User: A tyrosine on one of the target's helices meets both helices of my 69-residue minibinder. The target is the anaerobic benzoate catabolism transcriptional regulator from Clostridia, or possibly one domain of it.

Target: MEYFEILGIIVCEMRKEKKMSRKTLAMETGYSSTQIGRLERGKIKNPAYKMIAEIENVLDINMRSEIENFANKSDDKIAGIYKN

Starting binder: MKLEDIPKKIFNATTDALFAFLEEQDRKAKKRGDKEGAEEAERRMNALQAIYVEYMQLKIERKARKKAQ

Backbone model:
Amino acid sequence: MEYFEILGIIVCEMRKEKKMSRKTLAMETGYSSTQIGRLERGKIKNPAYKMIAEIENVLDINMRSEIENFANKSDDKIAGIYKN
Amino acid sequence: MKLEDIPKKIFNATTDALFAFLEEQDRKAKKRGDKEGAEEAERRMNALQAIYVEYMQLKIERKARKKAQ
Repeated sequence: MEYFEILGIIVCEMRKEKKMSRKTLAMETGYSSTQIGRLERGKIKNPAYKMIAEIENVLDINMRSEIENFANKSDDKIAGIYKN
Repeated sequence: MKLEDIPKKIFNATTDALFAFLEEQDRKAKKRGDKEGAEEAERRMNALQAIYVEYMQLKIERKARKKAQ
């Protein structure tokens, strides 16, 4: 799984947690609904720093922390025992 | 030494400081009407973002390899 795929999942999940439509997030960040949709689907490979910063501001999240938490959630201590 | 060997705490603190510096340069350039200075600051923020993305990608891949062992 690639970084920008994880980024898209987090944006989608955090937006839904705040009960915000994609259109509303687009309006609040100054991006189009199409751009937000592409980001959430992992189709924007190198999103600009400012795009991420605006989303962080509107959703009131720290993206670096959210990516790290997501990566740690997939770390299964039990699965480590069953590795070859 | 590989990029992903840099401790996360050090990498995050260093890149946070660099992003903050570049954001300030961008803001100052825009305030004084220095269009070229603002564009340069923005290009550098995007370059720093690319390094951060590479670091995180390598960390994710390292973790996946450990799970697959």

Expert: That is the target's Tyr49. All structures and binding outcomes here are computed, with no measured affinities behind them.

User: Binder Lys63 hydrogen-bonds to target Asn72. How do you rate p.Lys63Asp?

Expert: Neutral, most likely. Asp63 finds no steady partner, and binder Ile60 leaves target Ile6. The hydrogen bond seems dispensable, and the starting design stays.

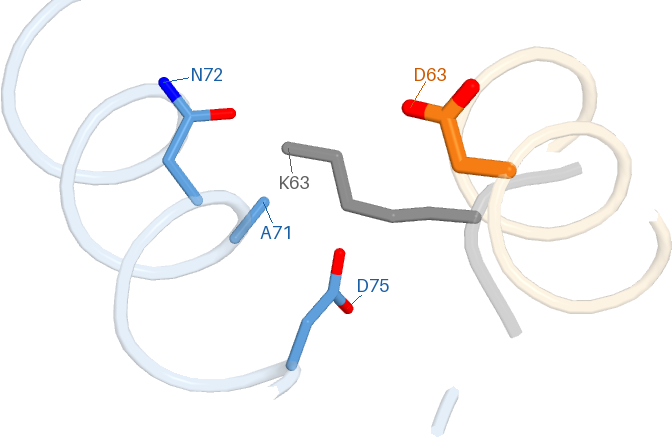
Replacement p.Lys63Asp near target Ala71, Asn72 and Asp75, with the old side chain gray, the new orange and target residues blue. Throughout, dashed lines are the polar contacts of just the one model drawn; only those that persist from model to model count as bonds in the text.

User: Binder Thr15 hydrogen-bonds to target Arg64, and binder Lys30 sits near the like-charged target Lys50. Is it true that p.Thr15Glu/p.Lys30Gly would impair recognition?

Expert: True, predicted recognition suffers badly, and the variant is dropped. It has no reliable pose, so contacts cannot explain why, though glycine can destabilize helices.

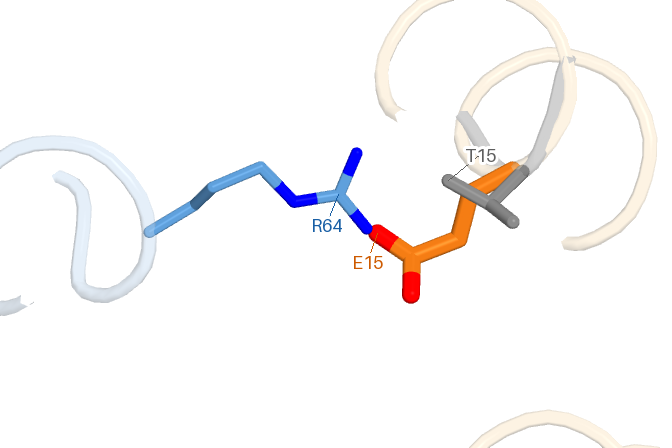
Replacement p.Thr15Glu near target Arg64, with the variant laid onto the earlier design's pose.

User: Binder Asn12 hydrogen-bonds to target Arg64 and Glu68, while binder Phe19 rests against target Tyr49. With p.Asn12Gln/p.Phe19Met, would the complex be more or less stable?

Expert: About equally stable in the prediction, so neither is kept. Gln12 bonds only to Glu68, Met19 still meets Tyr49, and binder Glu42 gains a salt bridge to target Lys50. These conservative replacements apparently preserve enough.

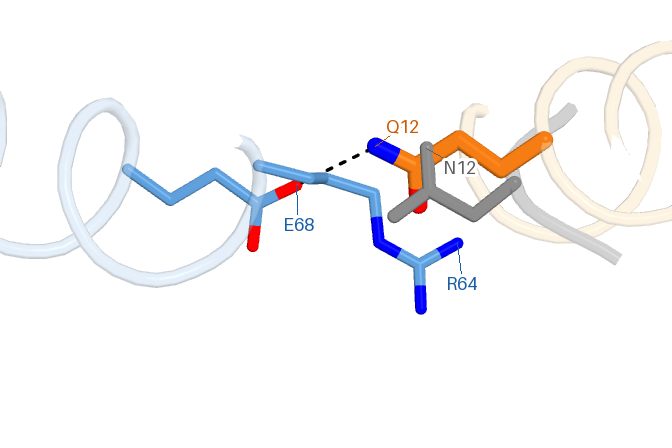
Replacement p.Asn12Gln near target Arg64 and Glu68.

User: Binder Lys9 has no steady contact, and binder Gln49 leans on target Tyr49. Does p.Lys9Glu/p.Gln49Phe reduce binding?

Expert: No, it increases predicted binding, making this the best design so far. Glu9 also lacks a partner, but Phe49 nestles against target Ala48, Tyr49 and Ile52. The Glu42 salt bridge appears, while binder Asn12 loses target Glu68 and binder Ile60 loses target Ile6. Covering a hydrophobic patch plausibly explains the gain, though the replacements are not separated.

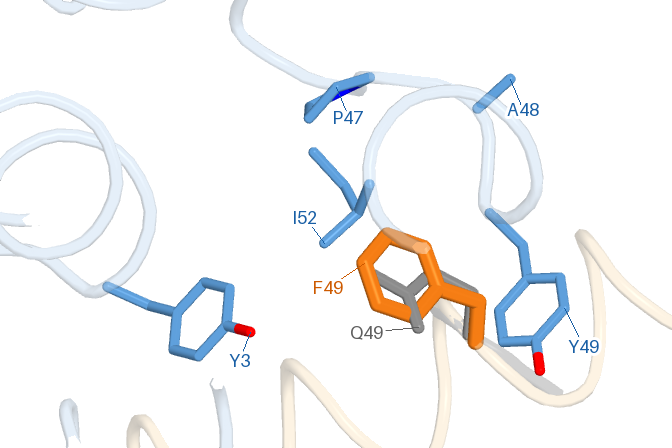
Replacement p.Gln49Phe among target Tyr3, Pro47, Ala48, Tyr49 and Ile52.

User: Binder Glu23 lies against target Tyr49 and hydrogen-bonds to it. Which way does affinity move with p.Glu23Phe?

Expert: Upward, as predicted, and this becomes the best design so far. Phe23 contacts target Tyr49 and Ala53, and binder Met45 reaches target Lys50. Extra nonpolar contact may offset the lost bond.

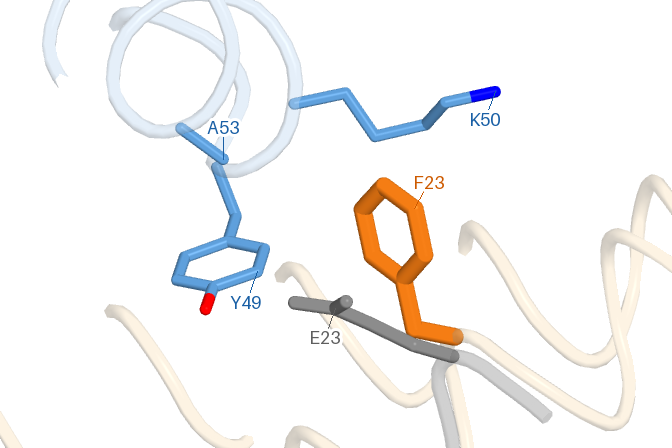
Replacement p.Glu23Phe near target Tyr49, Lys50 and Ala53.

User: Binder Gln57 touches target Glu2 and hydrogen-bonds to the backbone of target Tyr3. How do you rate p.Gln57His?

Expert: Very harmful, most likely, so Gln57 stays. His57 holds no steady contact. Binder Phe49 and Val53 lose target Phe4, and the bond to target Asn72 goes, although bonds to target Arg64 form. A rigid ring probably cannot reach the backbone as glutamine's flexible amide does.

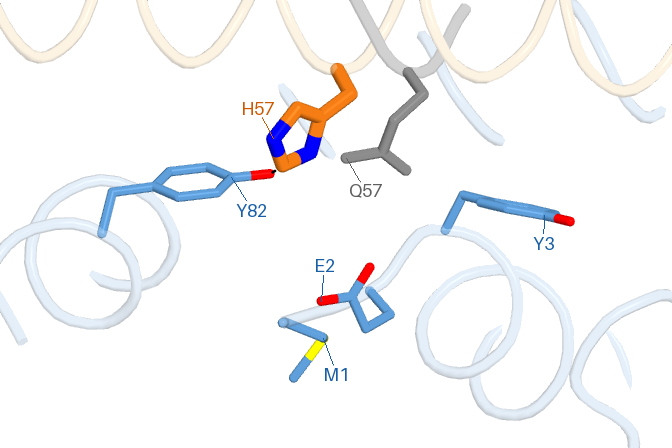
Replacement p.Gln57His near target Met1, Glu2, Tyr3 and Tyr82.

User: Binder Asn46 hydrogen-bonds to the backbone of target Tyr49, and binder Val53 touches target Tyr3 and Phe4. Would p.Asn46Asp/p.Val53Ala impair recognition?

Expert: Yes, severely in the prediction, and it is discarded. Asp46 keeps the bond and adds target Ala48, but Ala53 reaches only Tyr3, and binder Met45 loses target Lys50. Thinner hydrophobic packing or the new charge could be responsible.

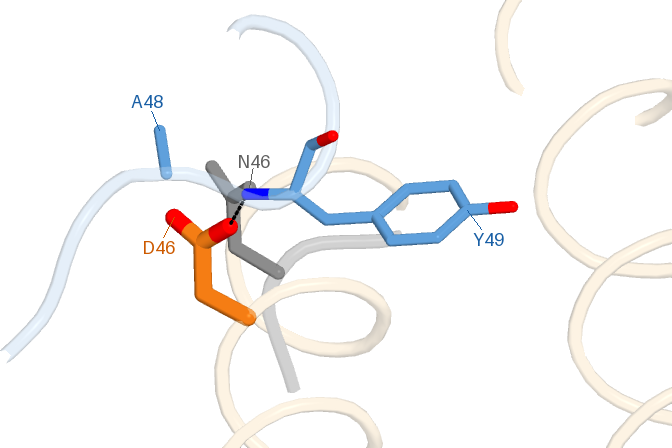
Replacement p.Asn46Asp near target Ala48 and Tyr49.

User: Binder Phe19 and Phe23 both meet target Tyr49, and Phe23 also meets target Ala53. Would p.Phe19Ile/p.Phe23Leu make the complex more or less stable?

Expert: Less stable, by prediction, so both rings remain. Ile19 keeps its contact, but Leu23 only grazes Tyr49. The smaller side chains probably cover the tyrosine less well.

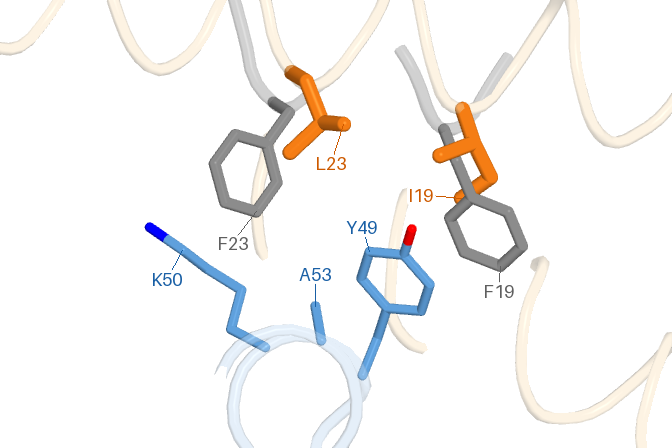
Replacements p.Phe19Ile/p.Phe23Leu near target Tyr49, Lys50 and Ala53.

User: Binder Asn12 now rests against target Arg64. Does p.Asn12Phe reduce binding?

Expert: No, predicted binding increases, giving a new best design so far. Phe12 has the same partner, but an aromatic face may suit arginine's long chain and flat, charged tip better.

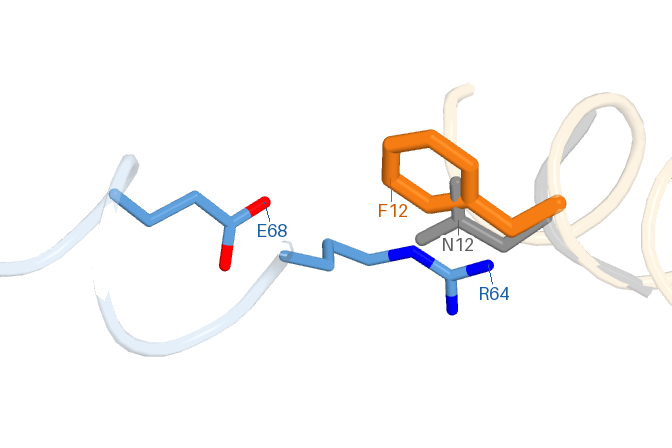
Replacement p.Asn12Phe near target Arg64 and Glu68.

User: Binder Phe23 now only brushes target Tyr49, Lys50 and Ala53, and binder Lys30 remains near Lys50. Where does affinity go with p.Phe23Glu/p.Lys30Leu?

Expert: Upward in the prediction, and both enter the best design so far. Glu23 regains its packing and hydrogen bond with Tyr49, while Leu30 hardly meets Lys50. Removing charge repulsion may help, and the loosely seated Phe23 perhaps had little left to offer.

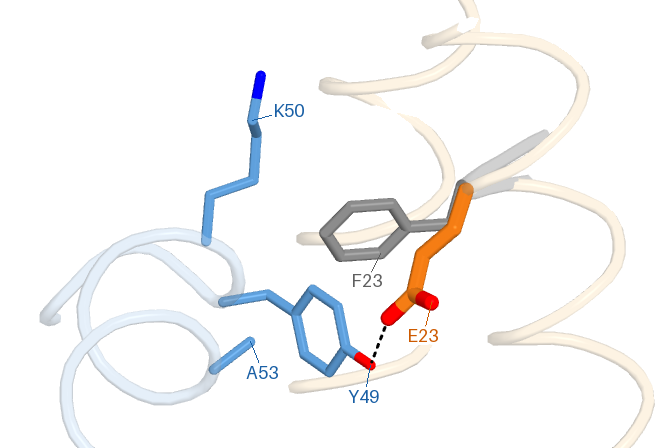
Replacement p.Phe23Glu near target Tyr49, Lys50 and Ala53.

User: Binder Asn46 still bonds to the backbone of target Tyr49. How do you rate p.Asn46Arg?

Expert: Very harmful, most likely, so Asn46 stays. Arg46 loses the bond and settles nowhere. It is probably too long, and its charge may sit poorly near target Lys50.

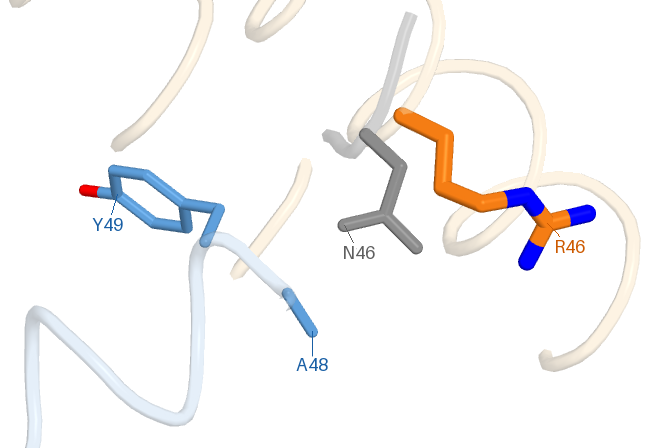
Replacement p.Asn46Arg near target Ala48 and Tyr49.

User: Binder Phe49 contacts target Phe4, Ala48, Tyr49 and Ile52, and binder Val53 contacts target Tyr3 and Phe4. Is it true that p.Phe49Gln/p.Val53Ala would impair recognition?

Expert: True, predicted recognition falls sharply, and neither is kept. Gln49 retains Tyr49 and Ile52, Ala53 retains Tyr3, and binder Asn46 picks up Ala48. Both replacements abandon Phe4, suggesting that this hydrophobic patch needs filling.

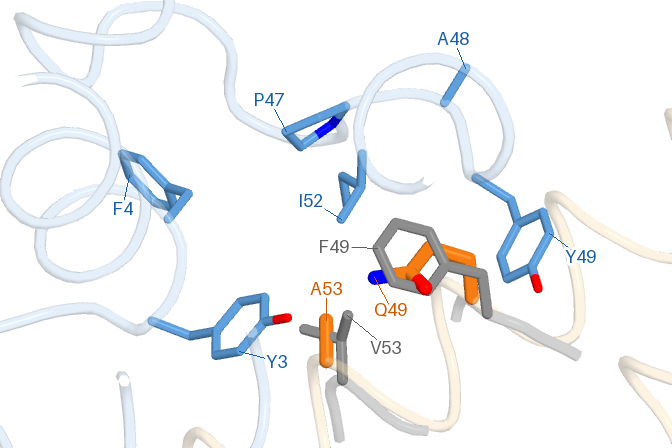
Replacements p.Phe49Gln/p.Val53Ala among target Tyr3, Phe4, Pro47, Ala48, Tyr49 and Ile52.

User: Binder Phe12 lies against target Arg64, and binder Lys63 bonds to target Asn72. Would the complex be more or less stable with p.Phe12Met/p.Lys63Phe?

Expert: Far less stable, as modelled, so it is set aside. Met12 makes a backbone hydrogen bond with Arg64, Phe63 meets target Asp75, and binder Thr15 and Tyr52 gain contacts. Losing the ring on Arg64 may hurt, as may placing one beside a carboxylate.

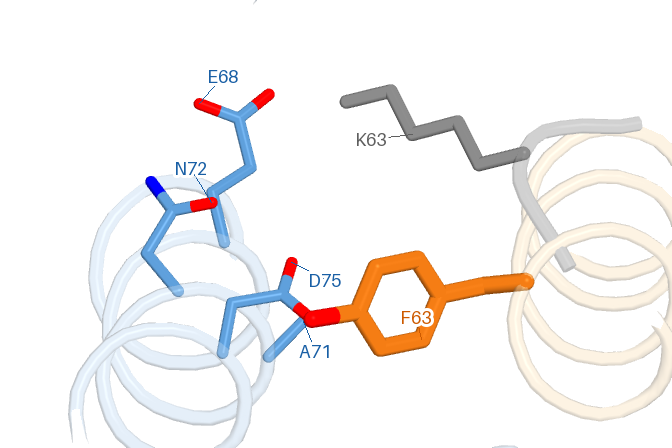
Replacement p.Lys63Phe near target Glu68, Ala71, Asn72 and Asp75.

User: Binder Gln57 still bonds to the backbone of target Tyr3. Does p.Gln57Gly reduce binding?

Expert: Yes, it reduces predicted binding, and Gln57 remains. Gly57 makes no lasting contact, and binder Ile60 loses Tyr3. As with histidine, the missing backbone bond is a likely cause.

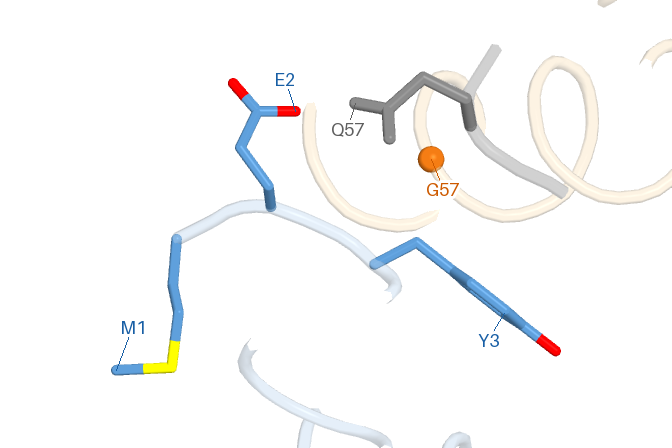
Replacement p.Gln57Gly near target Met1, Glu2 and Tyr3.

User: Binder Glu23 bonds to and lies against target Tyr49, while binder Tyr52 skims target Tyr3 and Arg64. Which way does affinity move with p.Glu23Ser/p.Tyr52Arg?

Expert: Steeply downward, by prediction, so neither carries forward. Ser23 scarcely reaches Tyr49, Arg52 brings positive charge near Arg64, and binder Ile60 loses target Tyr3 and Ile6. Repulsion and lost packing may both contribute.

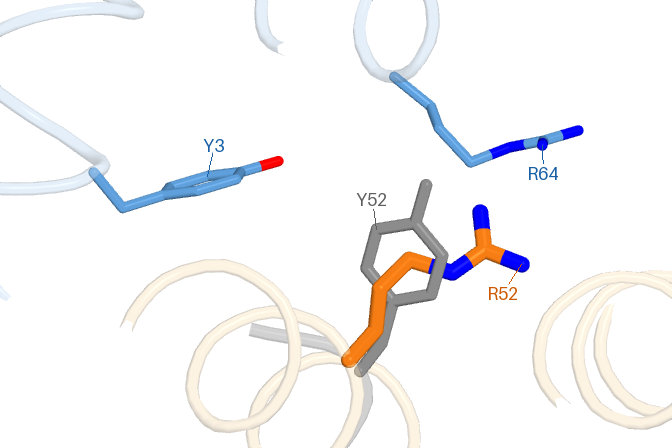
Replacement p.Tyr52Arg near target Tyr3 and Arg64.

User: Binder Phe12 rests on target Arg64, and binder Ile60 on target Tyr3 and Ile6. How do you rate p.Phe12Tyr/p.Ile60Arg?

Expert: Harmful, most likely, and it is not kept. Tyr12 holds Arg64 and adds a hydrogen bond to target Glu68. Arg60 keeps Ile6 and bonds to the backbone of target Met1, but loses Tyr3. The new bonds may not repay putting a charge on hydrophobic surface.

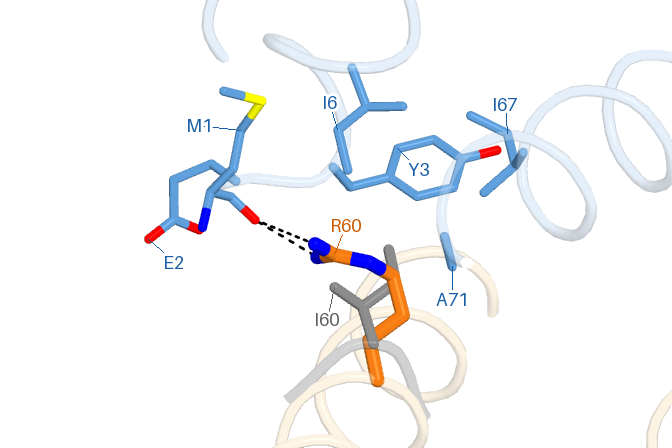
Replacement p.Ile60Arg among target Met1, Glu2, Tyr3, Ile6, Ile67 and Ala71.

User: Which design is best overall, and what does this target want?

Expert: The best carries p.Lys9Glu/p.Asn12Phe/p.Lys30Leu/p.Gln49Phe, with position 23 back at glutamate. It is predicted to bind far better than the start, with a confidently modelled interface.

Final binder: MKLEDIPKEIFFATTDALFAFLEEQDRKALKRGDKEGAEEAERRMNALFAIYVEYMQLKIERKARKKAQ

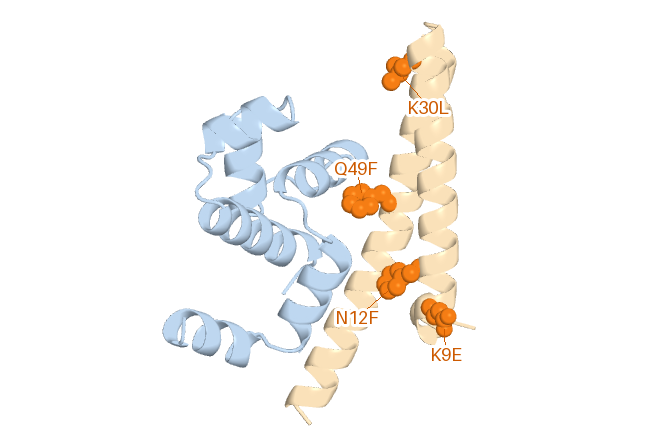
The final complex, with the target pale blue, the binder pale orange and side chains that differ from the start as orange spheres.

The predictions favor a hydrophobic center, with binder Phe49, Val53, Met56 and Ile60 covering target Tyr3, Phe4, Ile6, Ala48, Ile52 and Ile67. Binder Phe19, Met45 and Phe49 surround target Tyr49, joined at position 23 by glutamate or phenylalanine, depending on context. The neutral amides of binder Asn46 and Gln57 suit the backbone of target Tyr49 and Tyr3.

Target Arg64 favors an aromatic ring at binder position 12, alongside a salt bridge from binder Asp16, while target Lys50 pairs with binder Asp26 and Glu42. The predictions argue against losing either backbone bond and, on the evidence of paired replacements, against shrinking binder Phe49 or Val53, charging position 60, or placing positive charge near the target's Arg64 or Lys50.